# Shaping a minibinder for a leucine rich repeat variant

The starting design is a helical minibinder of 90 residues, set against a leucine rich repeat variant from Nitrospirota, possibly one domain of a larger protein.

Starting design: SERKMYQAAADLLEKKLPSLPESVRPEMRKLIELVRSGKASREEILERYRKLEKKDPNAADVFFAGMAKAMQKHGMEDEVPEFYRELQKR

Target: MSSSKWNTANDPDTSPETLNGLSNDPDWLIRSAVAKNRNTPKETLKKLAKDNEWIVRNNIAINPNTPVDTLHELSNDKDTLVRINVGKNQHADIETVKKLSFDDKVWGVRKNATDSGRV

A model of the two together, with the target as the first chain:
């Protein structure tokens, strides 16, 4: 494998079609870069939100283009950092942020959702 | 267990070096060696991380990912959010 896939996955100008193709790469490093890329199409983001690697799902939680319903599903993610970043994502809807702020079992998740200023 | 976690993180990151641009590999290697030594303080690791981050934030994300994966594999996943917070401090 060469650094060209890495460069392509991280390039903000890479086409949505190319990013969708790279989202199937067996290397989680490439998939995580795709998950972070702002040009990644919404259907690809939805797919990557279910990725086996929490690092990939975490980048979906951070991505500003992640659909609201996908962020809501990620608010139930088993990994604490994923839920923290959903609570910090400005596109998460108010019900998702309120759930994380008031009901999450982990204090760090509740604190980060509250600190977002939306509840 | 922490020493084994650092060794695993270093091994994983070393395998990812060929996927990174050549321009950042020397700085990433320095960070990998620091982690592998088992003798560096958390402050020393953070200082080197910030140098990598200034050069290439995407490569710095790779370092975090490698450490976090190693933490998860070695029963230290609860420490990942605090480690993330430390990396975000300025």
């Amino acid at each position: 494998m060469s650094s060209s896939k890495w460069n392509t996955a991280n390039d903000p100008d890479t086409s949505p079609e190319t990013l969708n193709g790279l989202s199937n790469d067996p290397d989680w490093l490439i998939r995580s870069a795709v998950a972070k890329n702002r040009n990644t199409p919404k259907e690809t983001l939805k797919k990557l939100a279910k990725d086996n690697e929490w690092i990939v799902r975490n980048n979906i939680a951070i991505n500003p283009n992640t659909p609201v319903d996908t962020l809501h599903e990620l608010s139930n993610d088993k990994d604490t950092l994923v839920r923290i970043n959903v609570g910090k994502n400005q596109h998460a809807d108010i019900e998702t942020v309120k759930k994380l702020s008031f009901d999450d079992k982990v204090w760090g998740v509740r604190k980060n959702a509250t600190d977002s200023g939306r509840v | 267990s922490e020493r084994k976690m650092y060794q695993a993180a270093a091994d994983l990151l070393e395998k990812k070096l060929p996927s990174l641009p050549e321009s950042v590999r020397p700085e990433m290697r320095k960070l990998i060696e620091l982690v592998r030594s088992g003798k560096a303080s958390r402050e020393e690791i953070l200082e080197r991380y910030r140098k990598l981050e200034k050069k290439d934030p995407n490569a710095a994300d790779v370092f975090f990912a490698g450490m976090a994966k190693a933490m998860q594999k070695h029963g230290m996943e609860d420490e990942v959010p605090e480690f993330y917070r430390e990396l975000q401090k300025r």

Binder helix 1 and the loop after it lie against target W6, W28 and L29. Helix 4 runs from target W6 across to W54, and helix 5 reaches target T80, L81 and I84. Binder K16, D61 and K69 form salt bridges with target D27, K36 and E53, respectively.

All structures and binding outcomes here are computed, not measured. Each mutant is compared with the parent, the best design so far.

## 1. S19→M

Binder S19, in helix 1, touches target M1. How would you rate S19→M for affinity: positive, negative or null?

Null, by prediction, so the parent stays. Methionine reaches target S2, D27, L29 and I30, but binder P21 loses target W6, which may offset the gain.

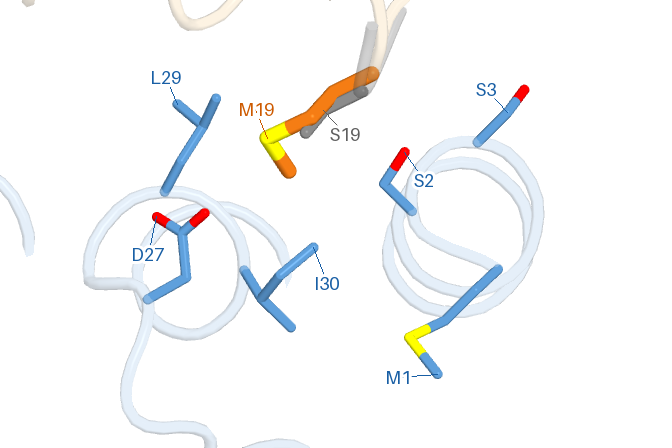
S19→M, with the old side chain gray, the new one orange, and target residues including D27, L29 and I30 blue. In every panel, a dashed line is a polar contact in that particular model; a bond that most other predictions lack is treated as absent in the text.

## 2. L20→R

Binder loop residue L20 rests on target W6. Does L20→R make the design bind better?

No, predicted binding is far worse, and no reliable pose emerges. A charged side chain probably replaces leucine poorly in this hydrophobic contact.

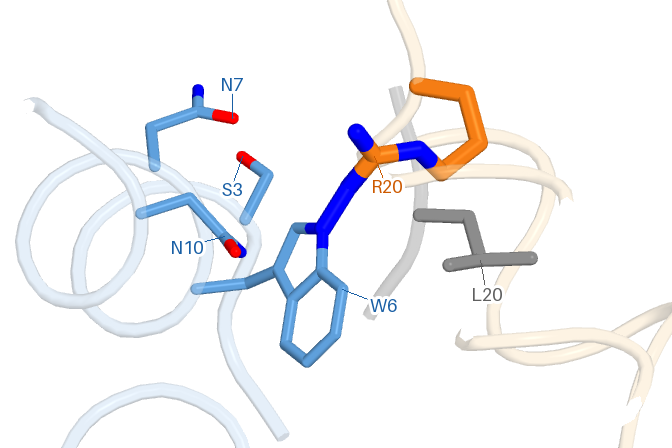
L20→R beside target S3, W6, N7 and N10.

## 3. L20→Y + A68→V + V80→L

Binder L20 meets target W6, while binder A68 and V80 share target W54. Is the effect of L20→Y + A68→V + V80→L positive, negative or null?

Strongly negative in the prediction, with no dependable placement. All three side chains grow, and crowding around target W54 is plausible, but no single substitution can be blamed.

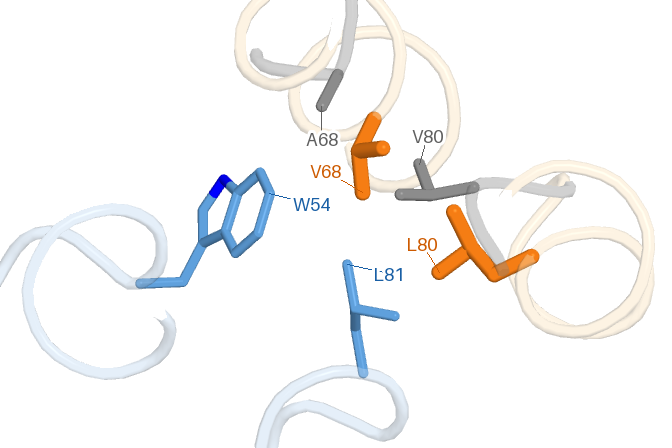
A68→V and V80→L near target W54 and L81.

## 4. S19→F + P21→T + F64→M

Binder S19 touches target M1, binder P21 target W6, and binder F64 target W54 and L81. Would swapping the parent for S19→F + P21→T + F64→M improve it?

No, a large setback is predicted, and the pose is uncertain. Losing proline's rigidity or the aromatic ring at 64 could matter, as could added bulk at 19.

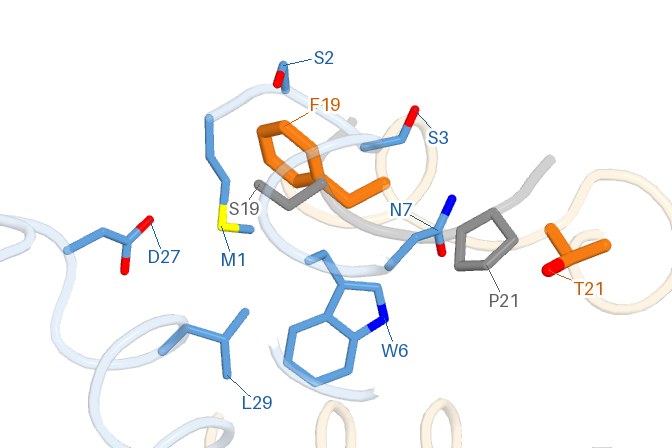
S19→F and P21→T near target M1, W6 and L29.

## 5. K16→E + V62→L + A65→L

Binder K16 pairs with target D27 and lies along W28 and L29. In helix 4, V62 touches target W6 and L29, and A65 target W28 and I55. Does K16→E + V62→L + A65→L sacrifice binding strength?

Yes, predicted strength falls steeply, leaving no convincing pose. Glutamate may repel target D27, and the leucines may overfill tight spaces.

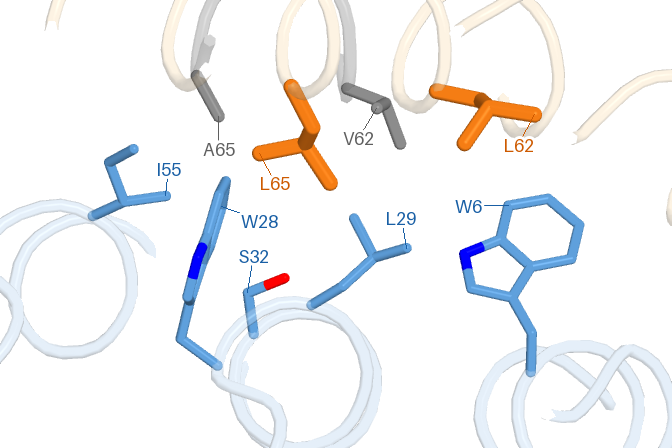
A65→L and V62→L with target W6, W28, L29 and I55.

## 6. N58→R

Binder N58, in helix 4, contacts target W6 and N10 and hydrogen bonds to K36. Would you rate N58→R positive, negative or null?

Negative, the prediction suggests. Arginine keeps target W6 and N10 but drops the hydrogen bond, and binder K69 leaves target I55. Target K36 probably prefers a hydrogen bond acceptor to another positive charge.

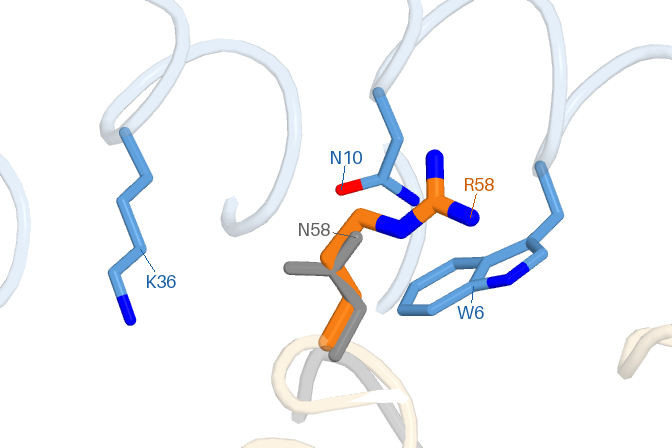
N58→R with target W6, N10 and K36.

## 7. K16→R + L20→Q + A68→Y

Binder K16 engages target D27, W28 and L29, while binder L20 and A68 meet target W6 and W54, respectively. Does K16→R + L20→Q + A68→Y improve binding?

No, computed binding is much worse, with no trustworthy pose. Arginine preserves the charge, so polarity at 20 or bulk at 68 seems likelier to be responsible, though neither is isolated.

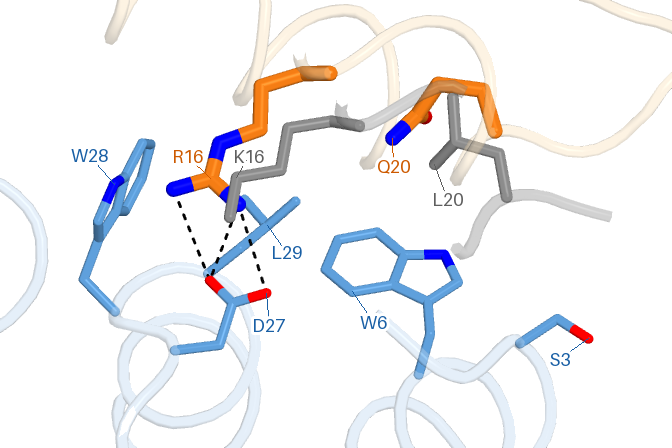
K16→R and L20→Q near target W6, D27, W28 and L29.

## 8. S19→M + D56→N + Y84→W

Binder S19 touches target M1, loop residue D56 has no stable partner, and Y84 in helix 5 meets target L81. Is the effect of S19→M + D56→N + Y84→W positive, negative or null?

Positive, as modelled, and this mutant becomes the parent. The methionine covers target L29 and I30, the asparagine grazes target W6, and the tryptophan spans target I62 and L81. Since S19→M alone makes little difference, the gain probably involves the larger ring, the removed charge or the combination.

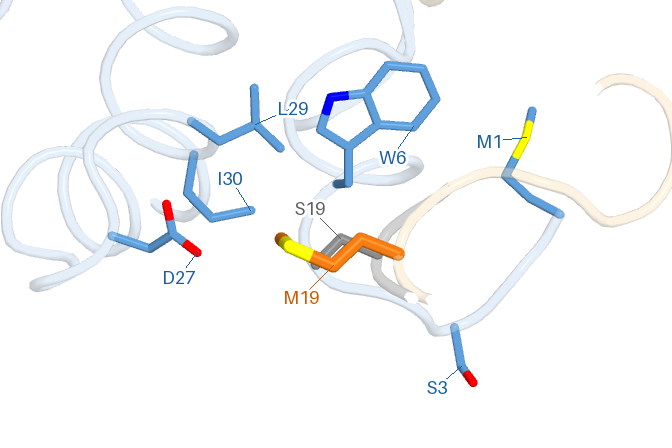
S19→M among target M1, D27, L29 and I30.

## 9. V80→M

Binder V80, in helix 5, sits against target W54. Would the V80→M mutant improve on the parent?

No, it is a predicted setback. Methionine finds no lasting contact, binder F64 loses target W54 and L81, and binder W84 loses target I62. The longer side chain may shift how helices 4 and 5 sit.

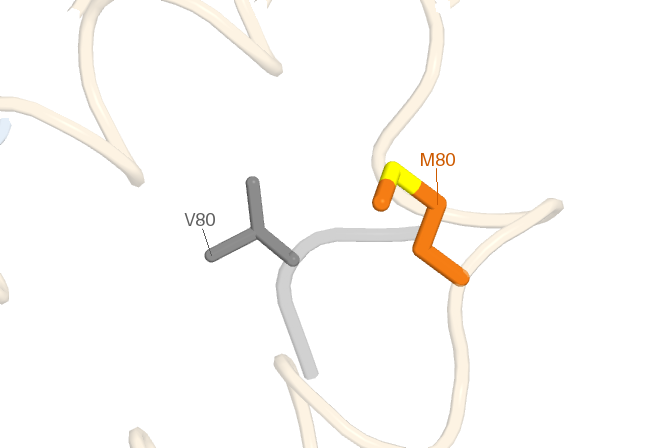
V80→M, with the parent binder overlaid on the mutant's pose.

## 10. M19→H + L20→F

Binder M19 lies on target L29 and I30, and binder L20 on target W6. Does M19→H + L20→F cost binding strength?

No, predicted strength is roughly preserved, and the parent stays. Histidine contacts target W6 and L29, phenylalanine keeps W6, and binder P81 loses target T80. Position 20 apparently accepts another hydrophobic residue, at least in this pairing.

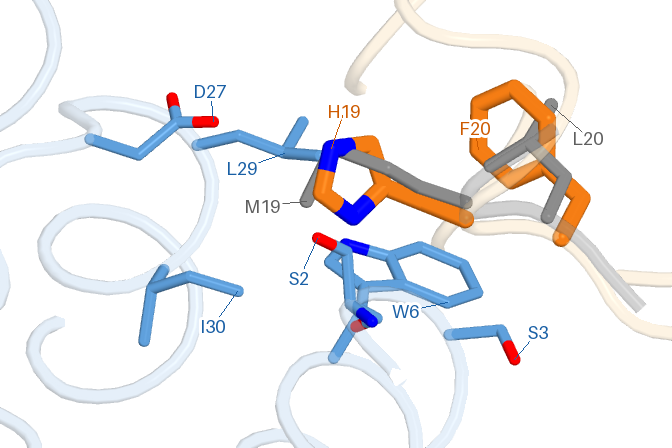
M19→H and L20→F beside target W6, L29 and I30.

## 11. L20→Y + N58→T + V62→W

Binder L20, N58 and V62 surround target W6, with N58 also reaching target N10 and K36, and V62 target L29. How does L20→Y + N58→T + V62→W rate: positive, negative or null?

Very negative, by prediction, and the binder cannot be placed with confidence. The larger rings may crowd target W6, while threonine may fall short of target K36.

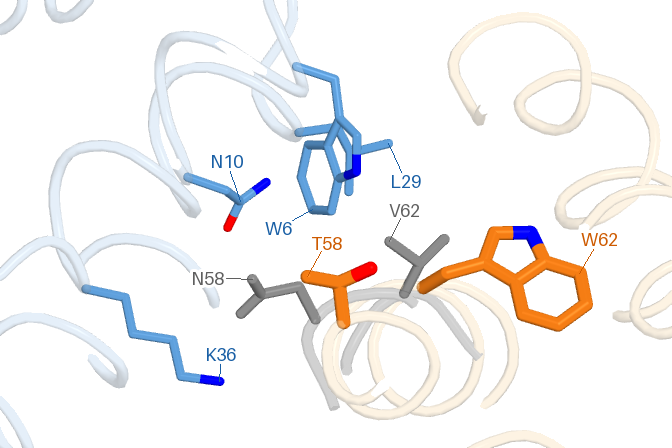
N58→T and V62→W with target W6, N10, L29 and K36.

## 12. L12→Q

In the current parent, L12 of helix 1 only brushes target W28. Does L12→Q give better binding?

No, binding is expected to weaken. Glutamine brushes the same residue, so the contacts do not explain the loss. Leucine may help support the binder's own fold.

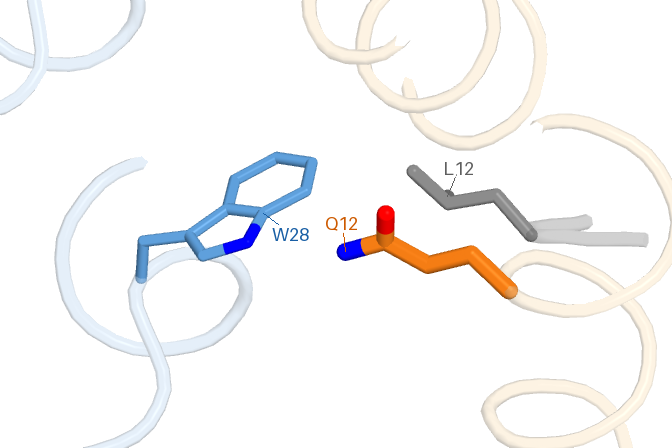
L12→Q beside target W28.

## 13. A59→W

Binder A59, in helix 4, makes marginal contact with target W6. Is the effect of A59→W positive, negative or null?

Sharply negative in the computation. Tryptophan still hardly engages target W6. Elsewhere, binder D61 gains packing against target K36, and binder P81 loses target T80. These small shifts explain little, though the bulky ring might disturb the binder's helices.

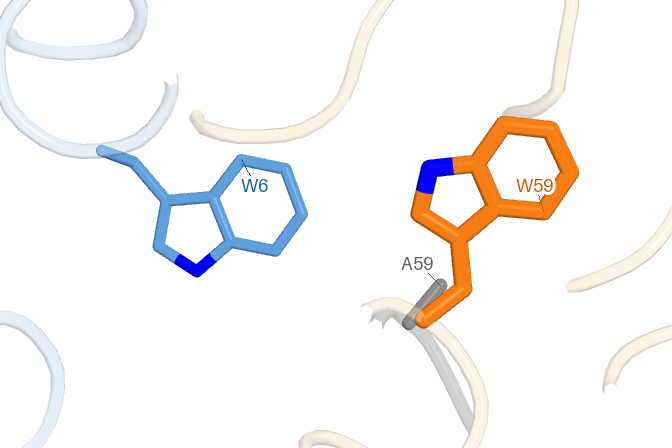
A59→W beside target W6.

## 14. V62→A + P81→I

Binder V62 contacts target W6 and L29, and binder P81, in helix 5, contacts target T80. Would trading the parent for V62→A + P81→I be an improvement?

Yes, an improvement is predicted, and both substitutions carry forward. Alanine only skims target L29, while isoleucine covers target T80 and I84. Binder M19 adds target D27, and binder Q72 gains a hydrogen bond to target D79. Binder W84 trades target I62 for I84, and binder F64 loses target W54. Less bulk at 62 and more hydrophobic surface at 81 may reseat the binder, but their contributions cannot be separated.

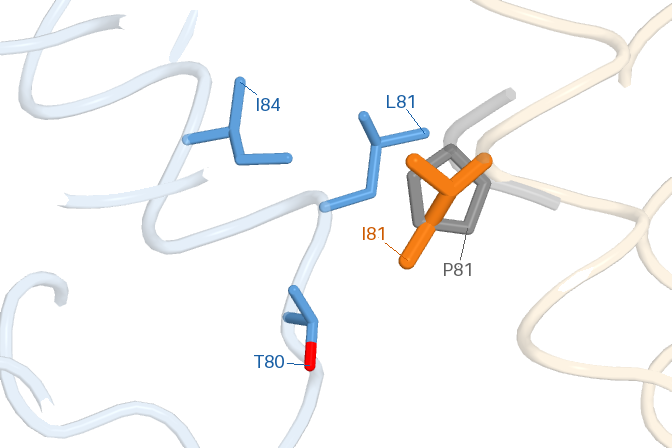
P81→I with target T80, L81 and I84.

## 15. N56→I

Binder loop residue N56 lightly touches target W6. Does N56→I give up binding strength?

Yes, a great deal of predicted strength is lost. Isoleucine has no consistent target contact, although binder P18 gains a backbone hydrogen bond to target S2. The contacts hardly account for this. Asparagine, like the original aspartate, may allow a turn that branched isoleucine resists.

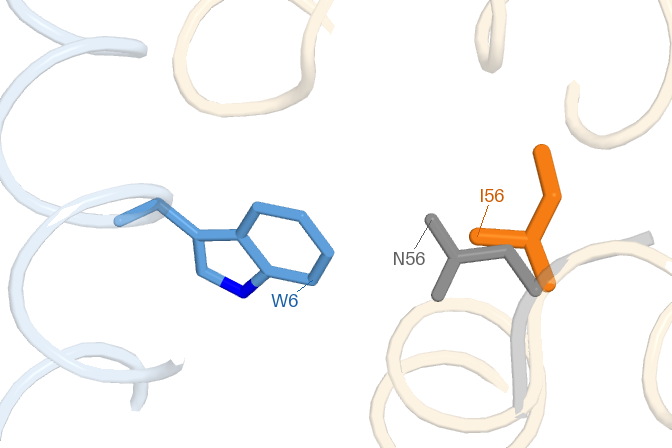
N56→I near target W6.

## 16. F64→W

Binder F64, in helix 4, now only grazes target L81. Would you call F64→W positive, negative or null for affinity?

Positive, according to the prediction, and the substitution is kept. Tryptophan settles against target L81, and binder W84 gains target N85. The broader ring probably fills space that phenylalanine leaves open.

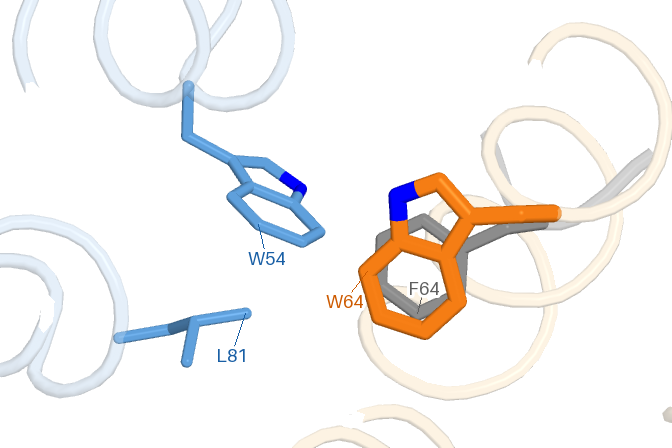
F64→W with target W54 and L81.

## What this target wants

The best design carries S19→M + D56→N + V62→A + F64→W + P81→I + Y84→W. It is predicted to bind far better than the start, with a confidently modelled interface.

Final design: SERKMYQAAADLLEKKLPMLPESVRPEMRKLIELVRSGKASREEILERYRKLEKKNPNAADAFWAGMAKAMQKHGMEDEVIEFWRELQKR

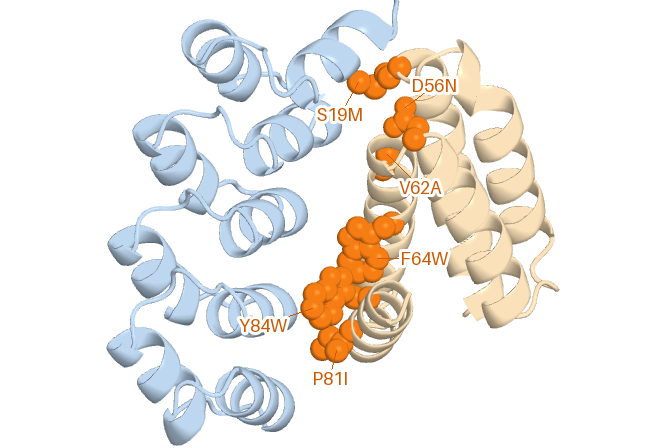
The final complex, with the target pale blue, the binder pale orange and side chains that differ from the start as orange spheres.

The predictions favor generous hydrophobic cover for target T80, L81 and I84, supplied by binder W64, I81 and W84, though only W64 is tested alone. Around target W28 and W54, they favor keeping the binder's compact A65, A68 and V80. Binder position 20 appears to need a hydrophobic side chain against target W6, while position 19 is more tolerant.

Polar partners complete the modelled interface: binder N58 and D61 for target K36, binder K16 for target D27, binder K69 for target E53, and binder Q72 for target W54 and D79.

On the binder, the predictions disfavor arginine at 20 or 58, glutamine at 12, methionine at 80, tryptophan at 59 and isoleucine at 56. Extra bulk at 62, 65 or 68 is also suspect, although that evidence comes only from combined substitutions.